Q: What chemical problem does this site pose for a binder?

A: The target is the HD domain of a probable nicotinate-nucleotide adenylyltransferase/Ap4A hydrolase from Mycoplasma pneumoniae. Its helices expose leucine, isoleucine and methionine beside amides and lysines, so a binder must cover a greasy patch without stranding polar groups. The structures and binding effects here are all computed and would need confirming by experiment.

Q: The target sequence is: RMQHCLRVGQLAKTLAVANKLDGKTAYTAGAYHDLAKQLPQAQLEKLAKVAGVNDYPSWKVLHSYAGAYILKHWYGLNNSAVFSAIWNHTVPPQKMSQLDMIIYLADKLEPM

The starting nanobody, our first working design, is: EVQLVESGGGLVQAGGSLRLSCVASGIISDGYILAWYRQPPGNERDWVATIYRSRTVYADSVKGRFTVSRDNAKNTLYLQMNSLEPEDTATYYCWDLNNNIWGQGTLVTVSS

This is the structural model for those sequences.
Amino acid sequence: RMQHCLRVGQLAKTLAVANKLDGKTAYTAGAYHDLAKQLPQAQLEKLAKVAGVNDYPSWKVLHSYAGAYILKHWYGLNNSAVFSAIWNHTVPPQKMSQLDMIIYLADKLEPM
Amino acid sequence: EVQLVESGGGLVQAGGSLRLSCVASGIISDGYILAWYRQPPGNERDWVATIYRSRTVYADSVKGRFTVSRDNAKNTLYLQMNSLEPEDTATYYCWDLNNNIWGQGTLVTVSS
Repeated sequence: RMQHCLRVGQLAKTLAVANKLDGKTAYTAGAYHDLAKQLPQAQLEKLAKVAGVNDYPSWKVLHSYAGAYILKHWYGLNNSAVFSAIWNHTVPPQKMSQLDMIIYLADKLEPM
Repeated sequence: EVQLVESGGGLVQAGGSLRLSCVASGIISDGYILAWYRQPPGNERDWVATIYRSRTVYADSVKGRFTVSRDNAKNTLYLQMNSLEPEDTATYYCWDLNNNIWGQGTLVTVSS
């Protein structure tokens, strides 16, 4: 799990720099995208509710919302681009930002 | 400044096929992230597929039916659409993430 997240961070940074985006921001979003993945379902559901998420296709996507929430509110990471990229990495929105797409792509391309 | 022009849209019967093209006015390198989106009538744009180098990712709704490819010598991105369904009716757009530019779109109508 940790090696996957570090590889996603590295790939996201490479993609971001190649596309004239900030590499440090991309690395951060990629490295932490699955921060909440190992939390139990009940805890993920509670965090999602606190984050304002009441409708979702499966509890298995909730770590994206919980992880973004934890980074912002527990660790004080106040970067809206990072928040968005982590929030959207499991259920992509209709229109992804450049960073949203980079994190989604990096996650899909890196093996677990 | 790169501009993108989509073509190949039209009316097709359900079960049929179409191939869309997106021609760039400038050079598109293998390092560019290129994507197809579609906008169903009365709805927002939805992500369809992304290509980076030889790697491709697809929205679940089109997996196995659509294929994205690129021809760098022609500065062209393609979307091969097979087994078309009425739900595929939309205006299709290409997106160049590197320059953050969109094409003007090409309309695909799938009749039942």

Numbering runs sequentially along each chain, with no antibody scheme, and every replacement is in the binder. In CDR2, Tyr52 lies against target Leu15, Leu105 and Leu109. What does Y52F do?

A: It is predicted to bind worse, with an uncertain pose. Only the hydroxyl is removed, and the contacts do not explain why that matters.

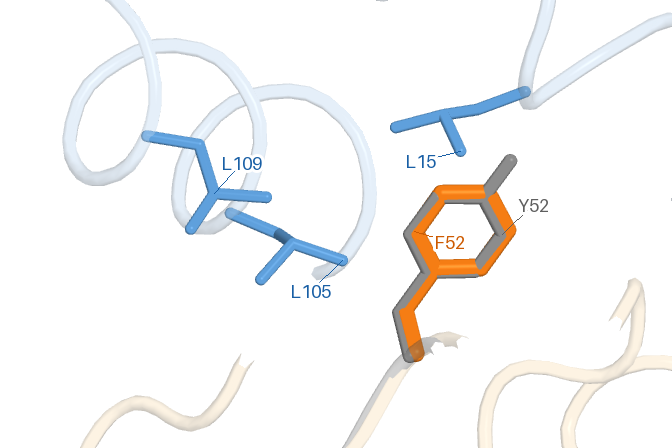
Y52F is shown by target Leu15, Leu105 and Leu109, with the old side chain gray, the new one orange and target residues blue. These views use one predicted model apiece and draw its polar contacts as dashes; the description keeps to bonds found in a majority of the models.

Q: Ile33 in CDR1 packs against target Leu15 and Leu105, while Asn99 in CDR3 grazes target Lys20. What about I33Q+N99G?

A: Computed binding goes down sharply, and no reliable pose emerges. An amide may suit those leucines poorly, and glycine may loosen the loop, but the effects cannot be separated.

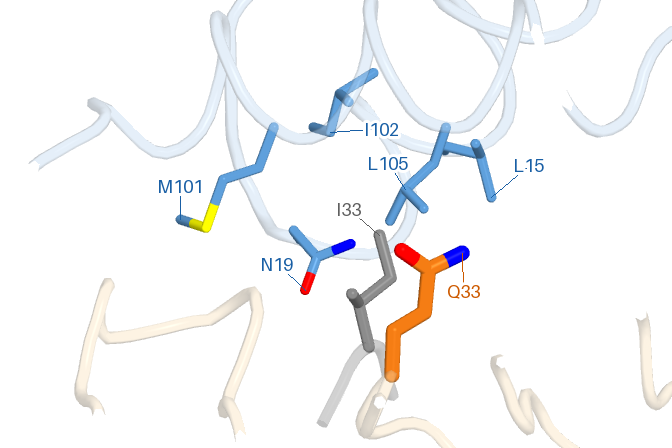
I33Q is shown with target Leu15, Asn19, Met101, Ile102 and Leu105.

Q: Leu97 in CDR3 touches target Asn19, Gln98, Met101 and Ile102, and its backbone hydrogen-bonds to that glutamine. How does L97N fare?

A: It is a far poorer predicted binder, with no dependable placement. Asparagine has roughly leucine's shape, so the likely trouble is burying a polar group against nonpolar side chains.

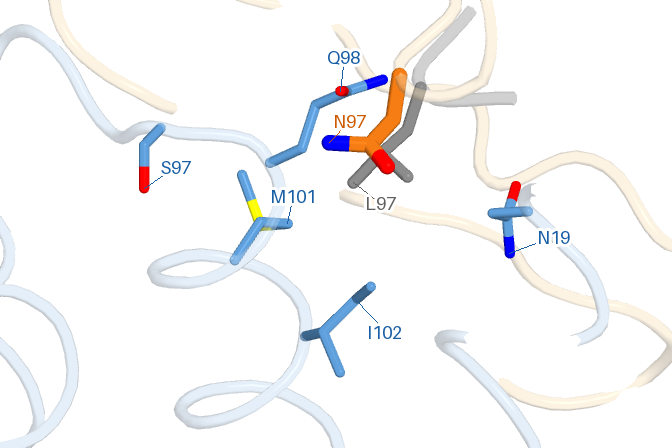
L97N is shown with target Asn19, Gln98, Met101 and Ile102.

Q: R55Y+L97S changes that leucine along with CDR2's Arg55, which rests on target Leu109. What happens?

A: This variant is much less likely to bind, by the model, and its pose is unresolved. Small, polar serine probably leaves the leucine's space unfilled, though the tyrosine may contribute.

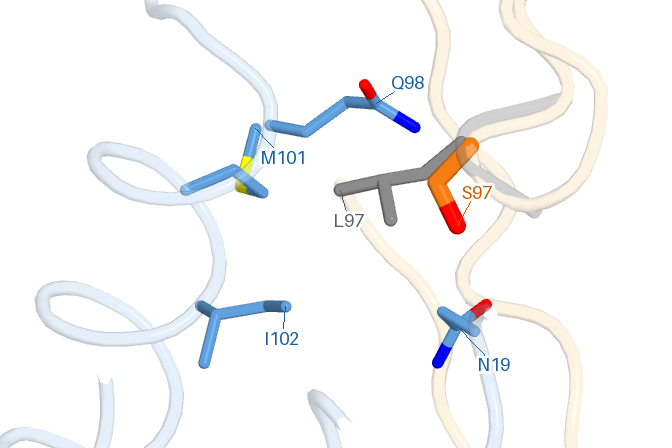
L97S, overlaid on the earlier design's pose, is shown with target Asn19, Gln98, Met101 and Ile102.

Q: Gly31 in CDR1 only brushes target Asn19. And G31R?

A: Computed binding is about the same, so the glycine stays. Arginine adds a hydrogen bond to the backbone of target Ala18, perhaps too exposed to water to gain much.

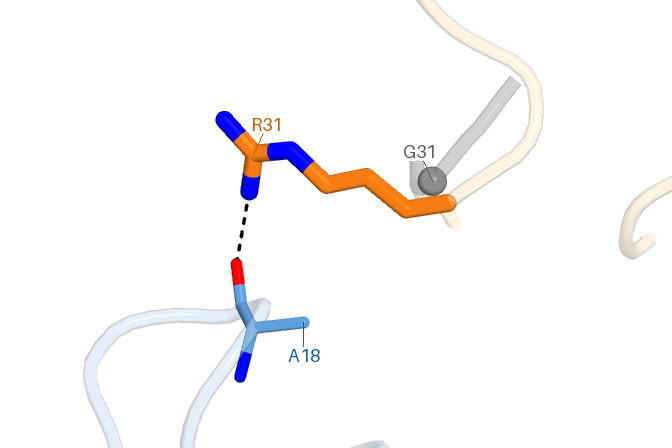
G31R is shown with target Ala18.

Q: Its neighbour Tyr32 also has little contact with target Asn19. What follows from Y32R?

A: The modelled interface deteriorates, and the pose becomes doubtful. So little contact cannot explain that; the ring may help shape CDR1.

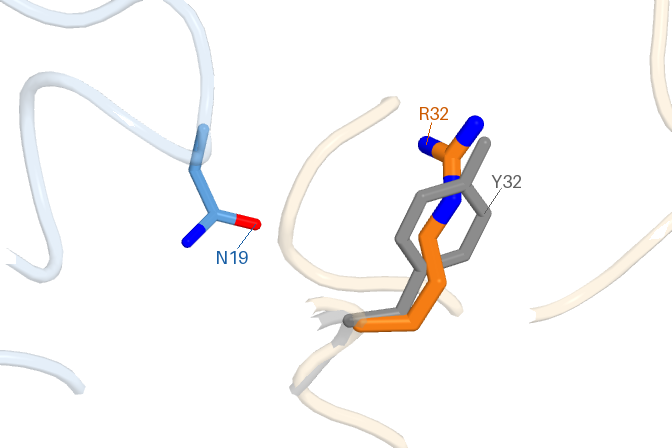
Y32R, overlaid on the earlier design's pose, is shown with target Asn19.

Q: G31D+L97Y alters the glycine near target Asn19 and the leucine against target Met101 and Ile102. What is the result?

A: The pair is predicted to bind far worse and has no trustworthy pose. A rigid ring may be too bulky at 97, but aspartate could share the blame.

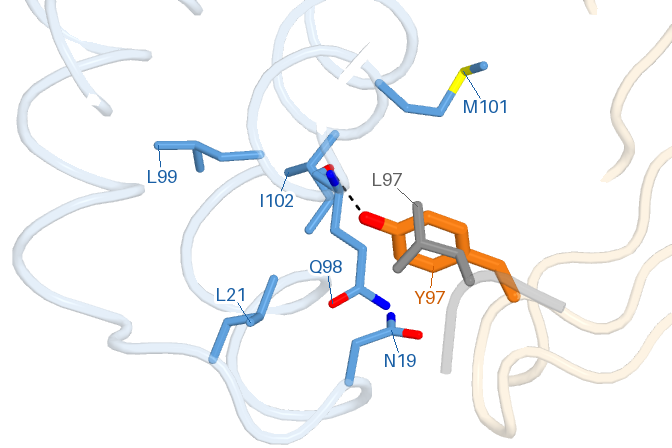
L97Y is shown with target Asn19, Leu21, Gln98, Met101 and Ile102.

Q: Y52V+W95I replaces the tyrosine on the target's leucines and CDR3's Trp95, which meets target Gln98 and Met101. How does it compare?

A: It is a poorer predicted binder that the model cannot place with confidence. Both new side chains are nonpolar but smaller, so either could leave a gap.

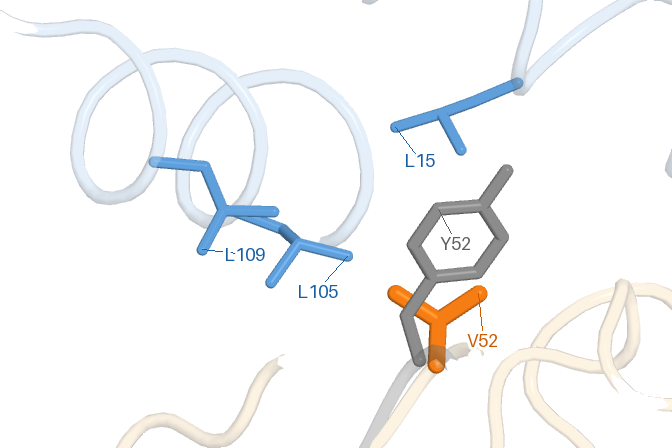
Y52V, overlaid on the earlier design's pose, is shown with target Leu15, Leu105 and Leu109.

Q: In CDR3, Asn98 touches target Asn19 and hydrogen-bonds to it through the backbone, while Asn100 leans on target Gln98. What does N98A+N100R do?

A: The modelled interface improves, and this becomes the working design. Ala98 packs against target Asn19 and Lys20, and Arg100 hydrogen-bonds to target Gln98. The backbones of binder Gly31 and Ile33 now bond to target Asn19 as well. Alanine may make room for CDR1 while arginine supplies reach, but neither can be credited alone.

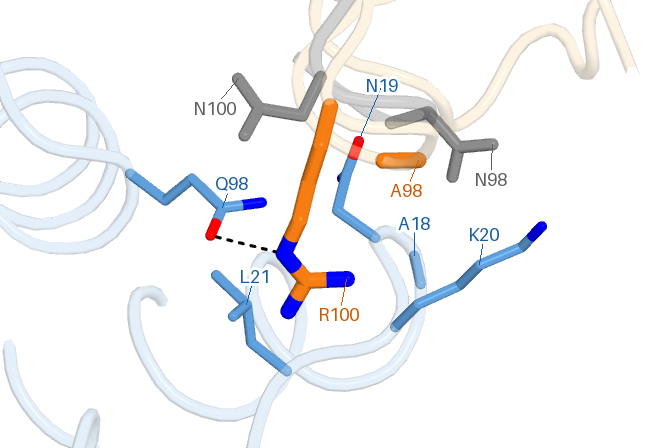
N98A+N100R is shown with target Ala18, Asn19, Lys20, Leu21 and Gln98.

Q: With Gly31 bonded to target Asn19, and Ala98 against target Asn19 and Lys20, what comes of G31L+A98S?

A: Computed binding drops steeply, leaving the pose in doubt. Either added group could crowd the backbone bonds around the target's asparagine.

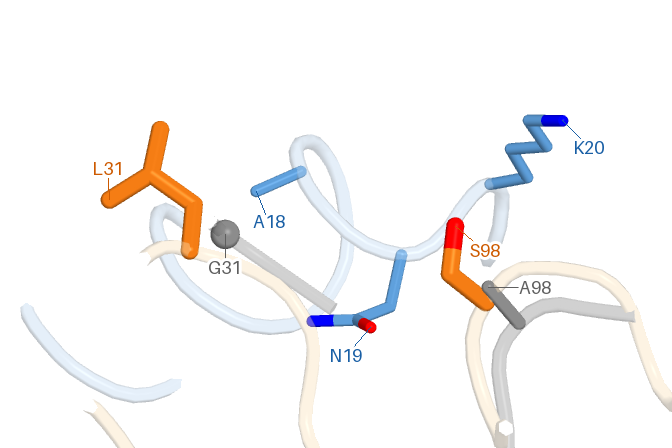
G31L+A98S is shown with target Ala18, Asn19 and Lys20.

Q: Tyr32 now skims target Ala18, Asn19 and Lys20. What about Y32Q?

A: By the model, it is far less likely to bind, and no clear pose forms. As with arginine here, losing the ring may unsettle the loop, whose flanking residues now bond to the target.

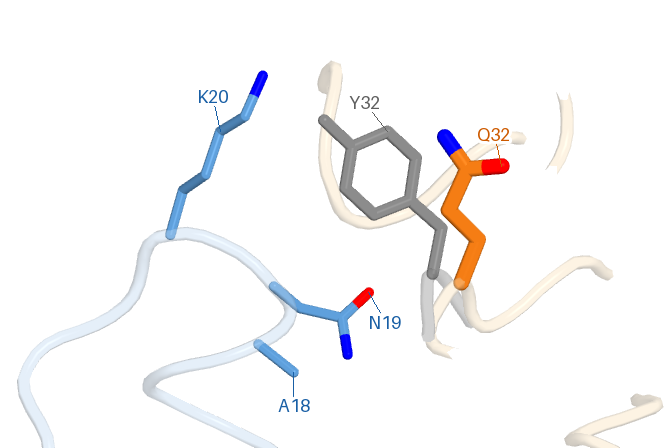
Y32Q is shown with target Ala18, Asn19 and Lys20.

Q: Thr50 in CDR2 sits against target Met101. How does T50I do?

A: It is a better predicted binder and is carried forward. Ile50 reaches target Leu105 as well as Met101, while nearby contacts shift and some lapse. Exchanging a hydroxyl for hydrocarbon, with the same branching near the backbone, plausibly suits this greasy patch.

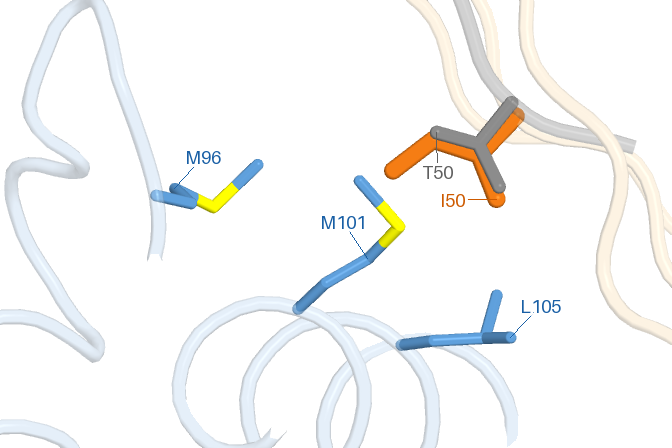
T50I is shown with target Met96, Met101 and Leu105.

Q: Leu97 at this point contacts target Asn19, Gln98 and Met101. What does L97M change?

A: Computed binding goes up, so methionine joins the working design. It keeps those contacts and regains target Ile102. Binder Trp95 packs against target Gln98 and Met101, and Arg100 gains a bond to the backbone of target Asn19. A flexible nonpolar chain probably fits where polar or bulky ones do not.

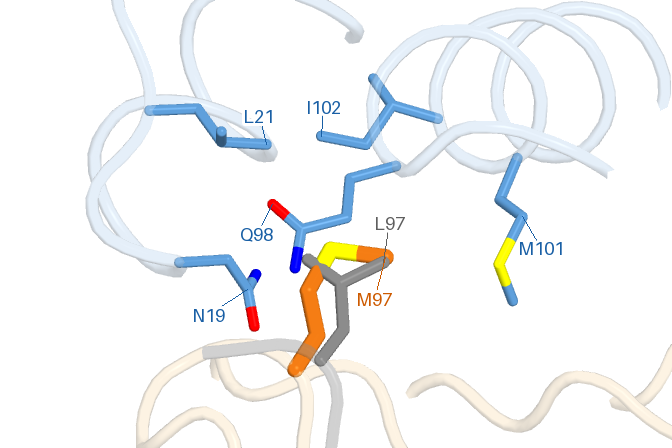
L97M is shown with target Asn19, Leu21, Gln98, Met101 and Ile102.

Q: Tyr52 still spans target Leu15, Leu105 and Leu109. And Y52R?

A: The modelled interface deteriorates badly. Of those leucines, arginine touches only Leu15. A charged chain is probably a poor cover for this surface, although the phenylalanine variant suggests that a ring alone is not enough.

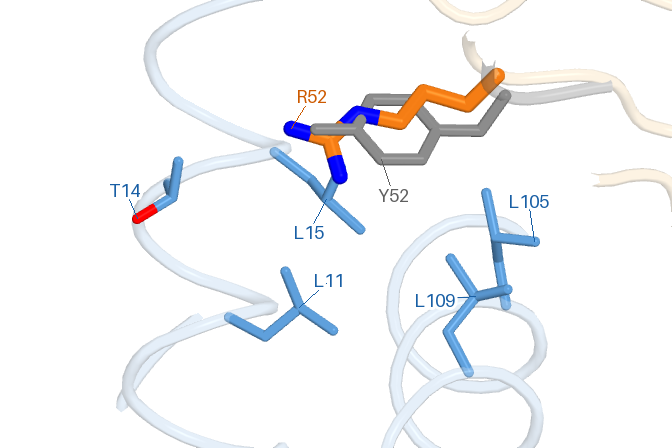
Y52R is shown with target Leu11, Thr14, Leu15, Leu105 and Leu109.

Q: Ile33 packs against target Leu15, Ile102 and Leu105, and both touches and bonds to Asn19. Arg100 bonds to target Gln98 and the backbone of Asn19 and Lys20. What does I33N+R100N do?

A: It is predicted to bind much worse, without a credible pose. Asparagine is polar for the first site and short for the second, so either change could be responsible.

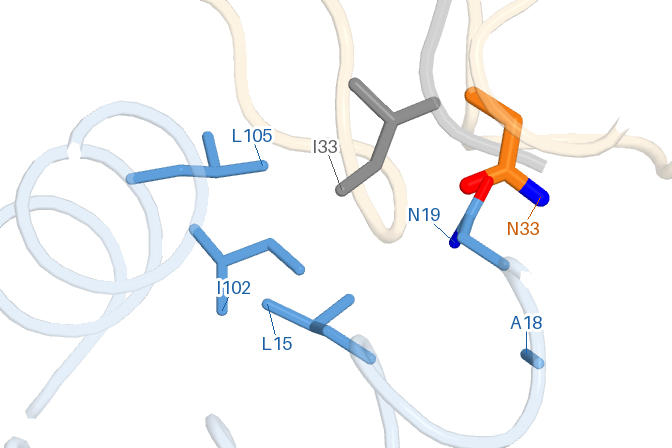
I33N, overlaid on the earlier design's pose, is shown with target Leu15, Ala18, Asn19, Ile102 and Leu105.

Q: Ile50 now rests on target Met101 alone. How does I50Y fare?

A: This variant is less likely to bind, by the model. Tyr50 reaches target Met101 and Leu105, but binder Tyr52 loses Leu105 and binder Trp95 loses Met101. Despite gains elsewhere, the ring seems to displace useful neighbours.

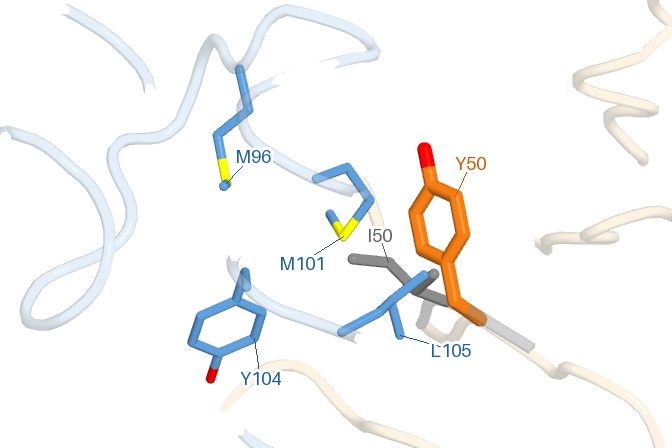
I50Y is shown with target Met96, Met101, Tyr104 and Leu105.

Q: Val57 in CDR2 lies against target Tyr104 and Lys108. What about V57I?

A: Computed binding is essentially unchanged, and valine is retained. Isoleucine also touches target Leu105, perhaps adding little because binder Ile33 and Tyr52 already cover it.

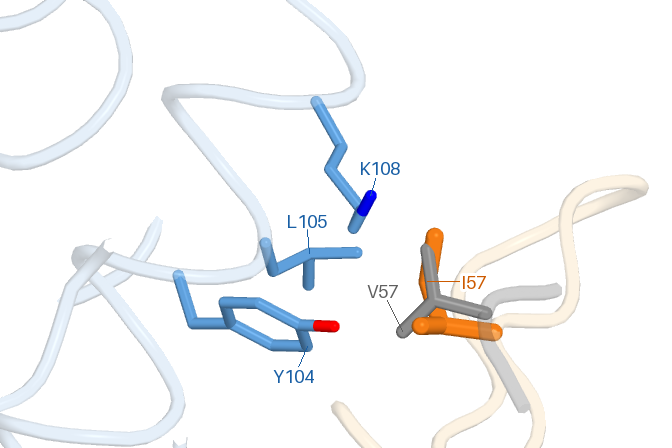
V57I is shown with target Tyr104, Leu105 and Lys108.

Q: Ala98 sits against target Asn19. What happens with A98K?

A: It is a much poorer predicted binder, with no settled pose. Lysine may be too long for this corner, and it brings positive charge near target Lys20 and binder Arg100.

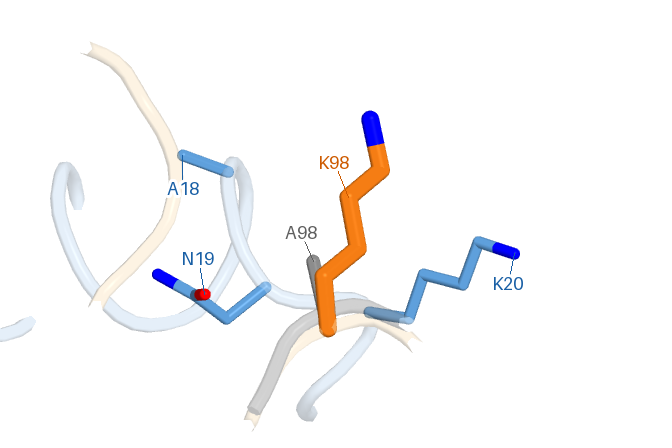
A98K is shown with target Ala18, Asn19 and Lys20.

Q: Which design comes out best overall?

A: The one carrying T50I+L97M+N98A+N100R. It is predicted to bind far better than the start, and its interface is modelled with confidence.

Its sequence is: EVQLVESGGGLVQAGGSLRLSCVASGIISDGYILAWYRQPPGNERDWVAIIYRSRTVYADSVKGRFTVSRDNAKNTLYLQMNSLEPEDTATYYCWDMANRIWGQGTLVTVSS

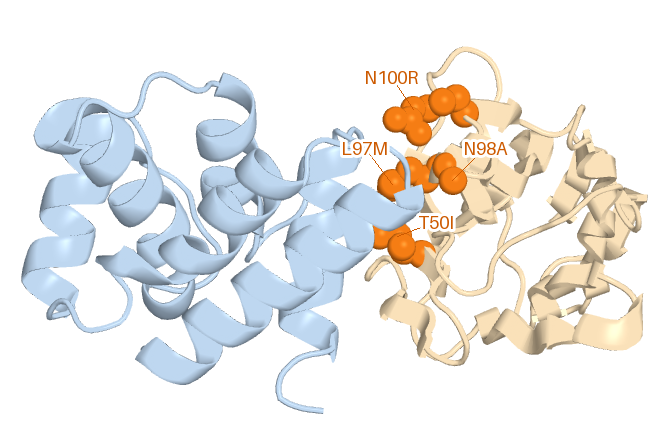
The whole final complex is shown with the target pale blue, the binder pale orange and side chains that differ from the start as orange spheres.

Q: So what does this target want from a binder?

A: The predictions favor fitted nonpolar side chains over target Leu15, Met101, Ile102, Leu105 and Leu109: isoleucine at binder position 50, methionine at 97, and tyrosine specifically at 52. Binder Ile33 and Trp95 complete that cover, though both are replaced only in pairs. Framework Trp47, never varied, extends it to target Met96 and Tyr104.

At the polar rim, they favor the pairing of small Ala98 with long Arg100, which bonds to target Gln98 and the backbone of Asn19 and Lys20. The binder's CDR1 backbone also bonds to target Asn19, and Tyr32 is best kept despite its slight contact.

They argue against polar replacements over the greasy patch, tyrosine at 50 and probably 97, and lysine at 98. An added contact, as at binder positions 31 and 57, does not by itself raise predicted binding.